The target is ribose 5-phosphate isomerase B.

Target sequence: MILYMGADHAGYPLKEFLKNHLAQQGYEILDVGVYSENPADYPDIAHTLTAKLVQETRPALGILICGTGIGMSIAANKRPGIRAANASEPVSAALAREHNNANILCLGARVVGPELARATVEAFLRTGFSHEDRHHRRVQKLELNGGDCASHTD

Starting minibinder: SIEKEVDKEIKGAMPPGAYAKVMKLLKEGNYVEALKIAIEYMEAVHGEAAKKTVEMFKRMLKAVQ

Predicted complex (target, then binder):
Amino acid sequence: MILYMGADHAGYPLKEFLKNHLAQQGYEILDVGVYSENPADYPDIAHTLTAKLVQETRPALGILICGTGIGMSIAANKRPGIRAANASEPVSAALAREHNNANILCLGARVVGPELARATVEAFLRTGFSHEDRHHRRVQKLELNGGDCASHTD
Amino acid sequence: SIEKEVDKEIKGAMPPGAYAKVMKLLKEGNYVEALKIAIEYMEAVHGEAAKKTVEMFKRMLKAVQ
Repeated sequence: MILYMGADHAGYPLKEFLKNHLAQQGYEILDVGVYSENPADYPDIAHTLTAKLVQETRPALGILICGTGIGMSIAANKRPGIRAANASEPVSAALAREHNNANILCLGARVVGPELARATVEAFLRTGFSHEDRHHRRVQKLELNGGDCASHTD
Repeated sequence: SIEKEVDKEIKGAMPPGAYAKVMKLLKEGNYVEALKIAIEYMEAVHGEAAKKTVEMFKRMLKAVQ
């Protein structure tokens, strides 16, 4: 499975820590930056990762990291087809997958330590969407056009 | 039809790019490749949670071969 990873400067050390751990587990890591602790604007990273993820045809998920994870989730959720969950512990991360089919996990490098971040990411990656009809219906309702974007232009 | 049944299962379960690829193949009548891609995605991303869906797609794949 492909794993897109991105961080701003605040998330860069945690991204590198997680990247090393996850590569050893056999994920194909596609790192969209940043590549240093030099200041960066988190929306640029989120928009790059989300643009790649929505066009990806292979099995893929994403991880976005900033200081709190909140800015990343706000920015990422602007793109249709993205469901970014800001979660700081494994239970919320697993439920975001199971109930909401979240495709991006957002982490706060100033909120979680590296071991909690690793556990949270592992729960996110190993939990699948339940496919129960109620969850399927609710996930489909997240898109504003309801799958019929042509009718709002008429 | 196979197209409608597969669409019901993968809509919202796949990102737009992967969803569009599978639906295009189904529309072109390439059911074998469409189902193989859908099975691979569901197993890799959803794992055990998608077991019933994967079994359904595997039955469809066998029926169209």

All structures and outcomes described here are computed, and none has been confirmed by experiment.

## Mutant 1: E9→R/A18→V/K21→I

In the starting binder, E9 grazes target H136, A18 and K21 rest against target T57, and A18 shares a backbone-to-backbone hydrogen bond with target E56. The triple mutant is expected to be a far weaker binder, so the starting design remains the current lead. No reliable bound arrangement emerges, and the loss cannot be assigned to one substitution.

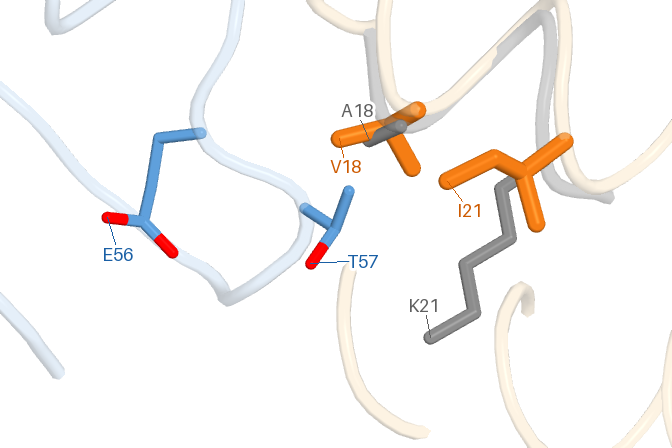
A18→V and K21→I near target E56 and T57, with old side chains gray, new ones orange and target residues blue. The close-ups each come from a single predicted structure, whose polar contacts are dashed; only those that persist from model to model count as bonds in the text.

## Mutant 2: A18→Q/A44→H/T53→H

Binder A18 adjoins target E56 and T57, A44 lies against target P59, and T53 just reaches target H131. The calculation strongly disfavors this combination and cannot place it with confidence. A larger residue at 18 may hinder the close approach of the backbones, as it might in mutant 1, but neither mutant isolates that effect.

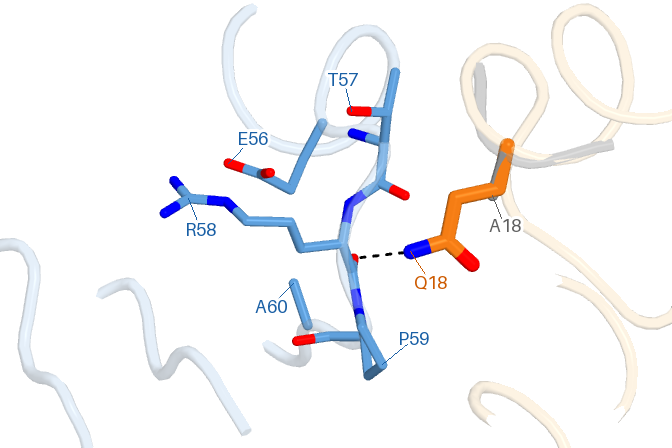
A18→Q beside target residues E56 through A60.

## Mutant 3: K4→R/A50→S/T53→I

K4, in the binder's first helix, has no lasting target contact, while A50 and T53, in the fourth, skim target H131. This mutant is predicted to bind more tightly and becomes the current lead. I53 now packs against H131, whereas R4 and S50 gain no contacts. A nonpolar side chain covering the histidine ring is the likeliest explanation, although the three substitutions are only tested together.

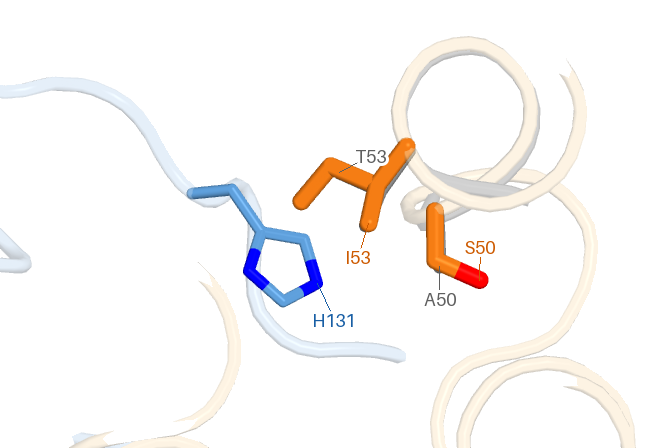
T53→I and A50→S beside target H131.

## Mutant 4: K11→R

K11, in the loop after the binder's first helix, hydrogen-bonds through its backbone to target H136. Predicted binding is essentially unchanged, and lysine stays. R11 bonds to target H136 and Q140, again through the backbone, which may explain why exchanging one long cationic side chain for another matters little.

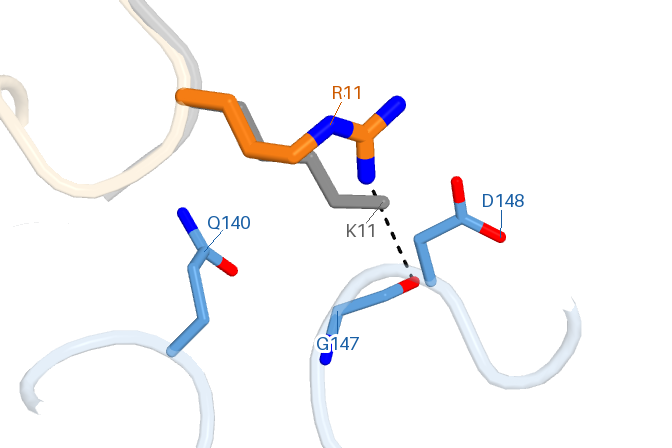
K11→R with target Q140, G147 and D148.

## Mutant 5: K27→R

K27 sits in the binder's second helix without a consistent partner on the target. The substitution is expected to neither help nor hurt, and is not kept. R27 finds no partner either. Elsewhere, a backbone hydrogen bond appears from binder E9 to target H136, without evident benefit.

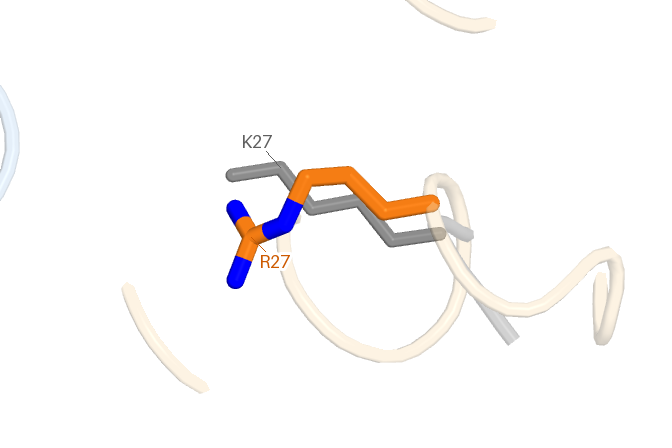
K27→R, with no target residue near enough to draw.

## Mutant 6: K21→Q

K21, also in the second helix, leans on target T57. The mutant is predicted to bind more weakly than the current lead. Q21 still leans on T57, so the contacts do not explain the difference, though the lost positive charge may play a part.

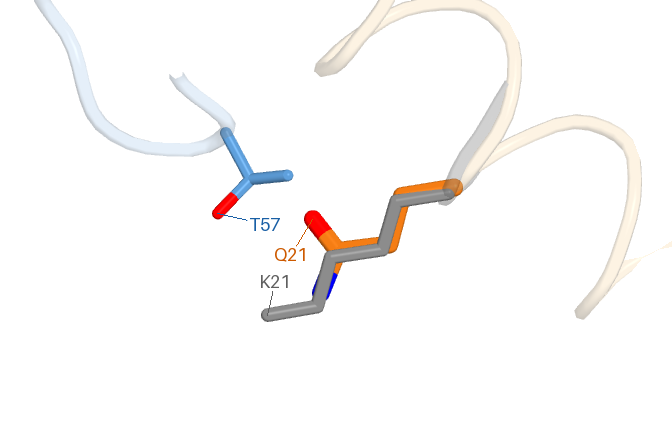
K21→Q next to target T57.

## Mutant 7: A44→G

A44, in the binder's third helix, meets target P59. The calculation is indifferent to the substitution, and alanine is retained. G44 only brushes target M1 and P59; binder Y41 gains packing against target R58, while A18 loses its bond to target E56. Either these changes offset one another or the methyl group contributes little.

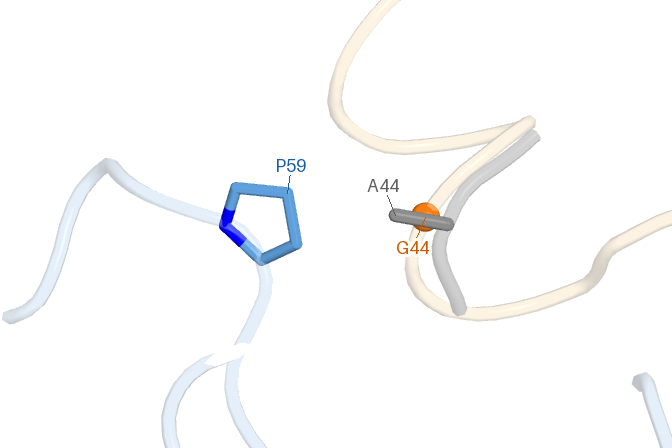
A44→G next to target P59.

## Mutant 8: K8→Q/P16→A/A44→E

Binder K8 lightly touches target H136, P16 sits against target V54 and G81, and A44 against target P59. Together the substitutions are expected to hurt, and they are dropped. E44 keeps the P59 contact and hydrogen-bonds to the backbone of target M1, while Q8 remains peripheral. A16 scarcely reaches V54, although binder P15 now packs there. Reduced packing at 16 is a plausible but unisolated cause.

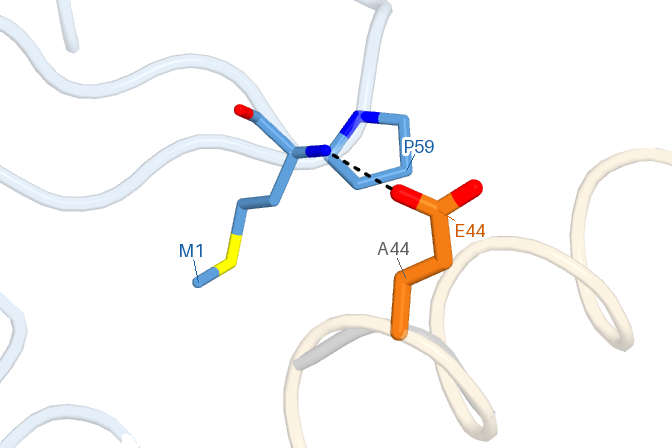
A44→E with target M1 and P59.

## Mutant 9: A13→S

A13, in the binder's loop, makes only glancing contact with target N101 and H131. Serine is favored by the calculation and joins the current lead. S13 hydrogen-bonds to H131 and makes a backbone bond to N101, which binder G12 gives up. Binder H46 also gains contact with target G128. The small hydroxyl probably suits this polar site, giving the histidine a partner that a methyl group cannot.

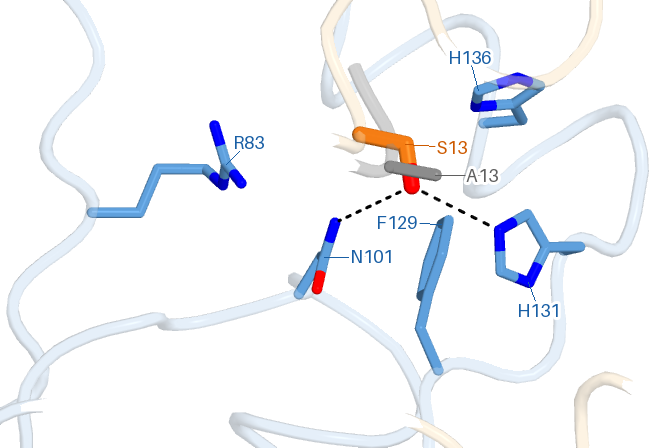
A13→S among target R83, N101, F129, H131 and H136.

## Mutant 10: E9→Y/S13→G/H46→Y

In the current lead, the E9 backbone bonds to target H136, and S13 bonds to target N101 and H131. Binder H46 nestles against target G128, F129 and H131, hydrogen-bonding to target R97 and the F129 backbone. Far weaker binding is predicted for the mutant, with no dependable model of the complex. Glycine removes the serine hydroxyl, and tyrosine is unlikely to reproduce histidine's bonding geometry, but each substitution's share is unknown.

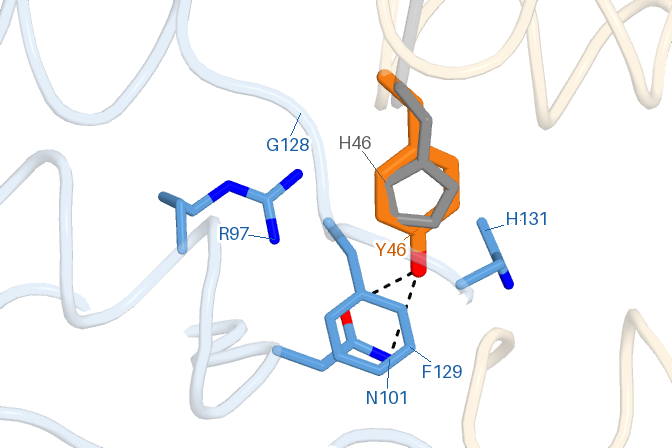
H46→Y among target R97, N101, G128, F129 and H131.

## Mutant 11: E9→Q/G17→V/A44→W

Binder G17 bonds backbone to backbone with target V54, while E9 bonds to target H136 and A44 touches target P59. These substitutions are expected to hurt greatly. The mutant has no well-defined position on the target. Valine could crowd the backbone contact, or tryptophan could be too bulky, but both ideas are conjecture.

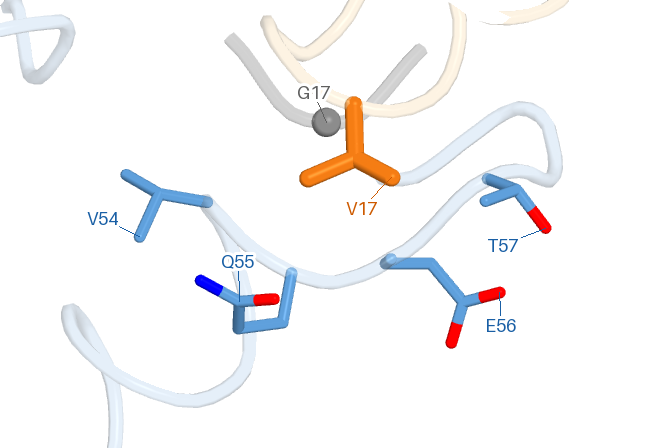
G17→V beside target V54, Q55, E56 and T57.

## Mutant 12: P15→L

P15, in the binder's loop, only just reaches target L53. The mutant is expected to be a far stronger binder and becomes the current lead. L15 packs against target L53, A60 and N103, suggesting that its longer, branched side chain fills a largely nonpolar site that proline leaves open. Binder G12 regains its bond to target N101, S13 packs against target H131, and Y41 against target R58. Binder P16 and H46 lose contact with target G81 and G128, respectively.

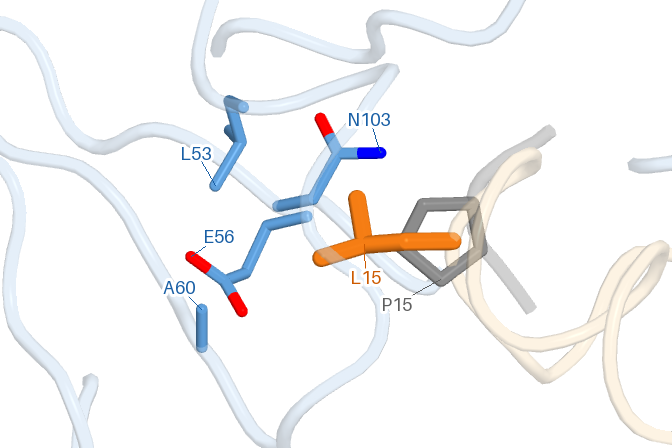
P15→L with target L53, E56, A60 and N103.

## Mutant 13: V45→R

V45, in the binder's third helix, rests on target P59 and bonds through its backbone to target R97. Arginine is strongly disfavored by the calculation. Both contacts disappear, and R45 puts a positive charge close to R97. Repulsion and lost nonpolar packing probably act together.

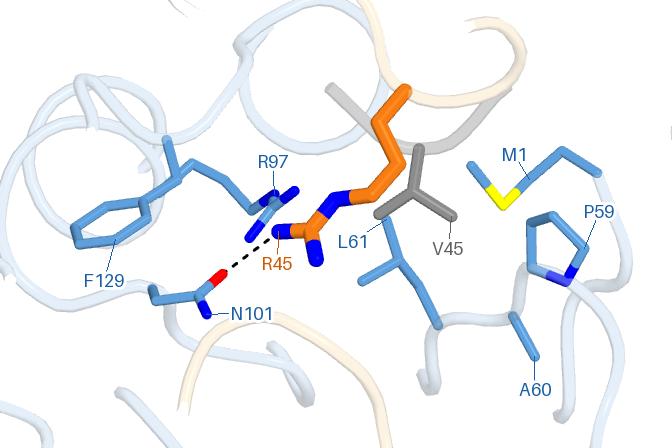
V45→R among target residues including P59, L61 and R97.

## Mutant 14: P16→F

P16 begins the binder's second helix and lies against target V54. The phenylalanine mutant is expected to be a weaker binder and is set aside. F16 contacts target C149 instead of V54. The compact proline ring may fit V54 better and may also steady the start of the helix.

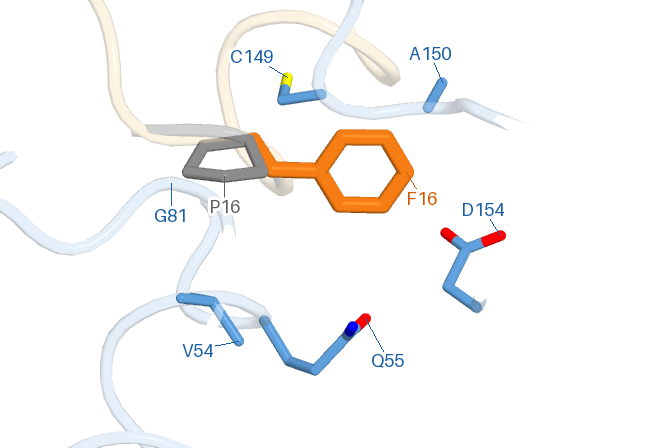
P16→F with target residues including V54, G81 and C149.

## Mutant 15: A44→K

Binder A44 still touches target P59. Lysine leaves predicted binding about the same and is not adopted. K44 preserves that contact. Since glycine is also tolerated, the position appears to depend little on side-chain length.

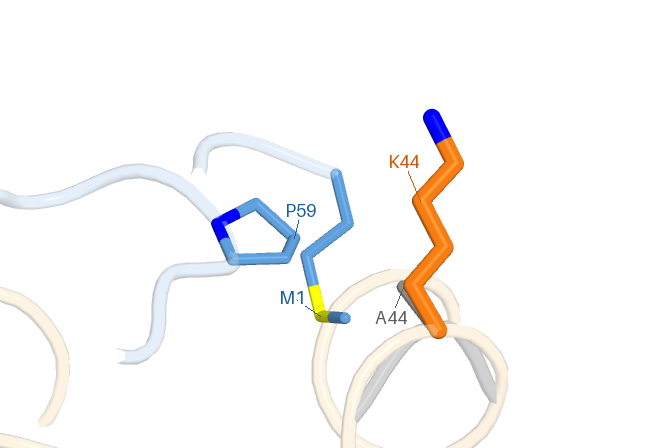
A44→K with target M1 and P59.

## Mutant 16: K8→D/K11→T/P16→F

Binder K8 grazes target H136, the K11 backbone bonds to target H136 and Q140, and P16 rests on target V54. This mutant is predicted to bind far more weakly than the current lead. D8 stays peripheral, T11 keeps only the H136 bond, and F16 hardly meets V54. Binder S13 also loses its bond to target N101, and L15 its contact with target A60. P16→F is disfavored alone, and the larger loss here suggests that the added substitutions further unsettle the loop.

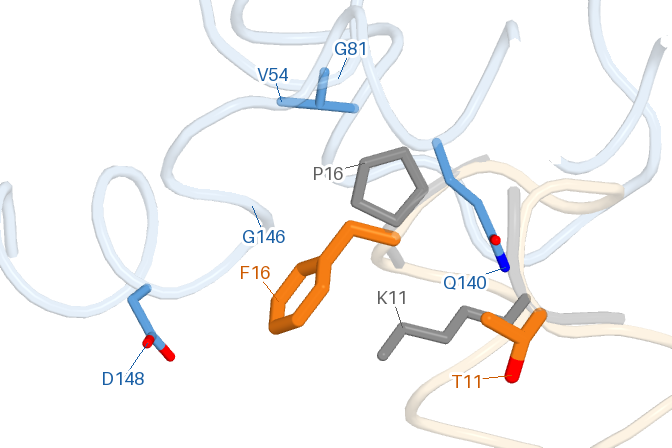
K11→T and P16→F with target residues including V54, G81 and Q140.

## The resulting design

The best design overall is mutant 12, which carries K4→R/A13→S/P15→L/A50→S/T53→I. It is predicted to bind far more tightly than the starting design, with a confidently modelled interface.

Final sequence: SIEREVDKEIKGSMLPGAYAKVMKLLKEGNYVEALKIAIEYMEAVHGEASKKIVEMFKRMLKAVQ

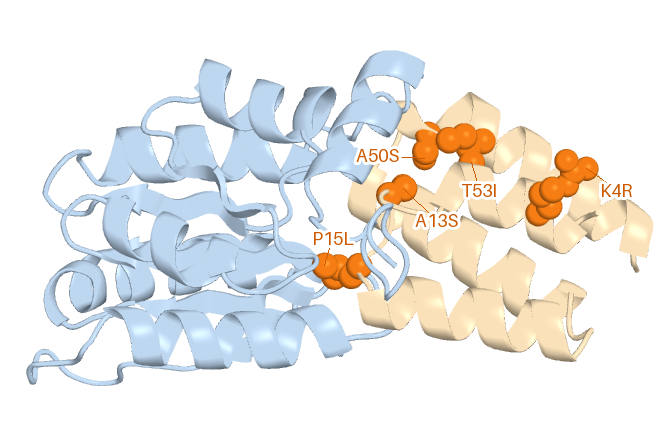
The final complex, with the target pale blue, the binder pale orange and side chains that differ from the start as orange spheres.

## What the target wants

The predictions favor a binder loop that combines hydrogen bonds with a nonpolar anchor. The backbone of binder residues 11 to 13 engages target R83, N101, H136 and Q140, and a small hydroxyl at 13 pairs with target H131. Leucine at 15, against target L53, A60 and N103, gives the largest predicted gain. Along target V54 to T57, the calculation prefers proline at binder position 16 and lysine at 21. Keeping G17 and A18 small also looks prudent, though that evidence comes only from combined substitutions.

In the binder's later helices, the favored design sets Y41 and V45 against target P59, bonds H46 to target R97 and F129, and packs nonpolar M42 and I53 against target H131. Of these positions, only 45 is tested alone. Little is predicted to change with arginine at binder position 11 or 27, or with glycine or lysine at 44. The clearest things to avoid are a positive charge at 45, beside target R97, and a bulky aromatic ring at 16.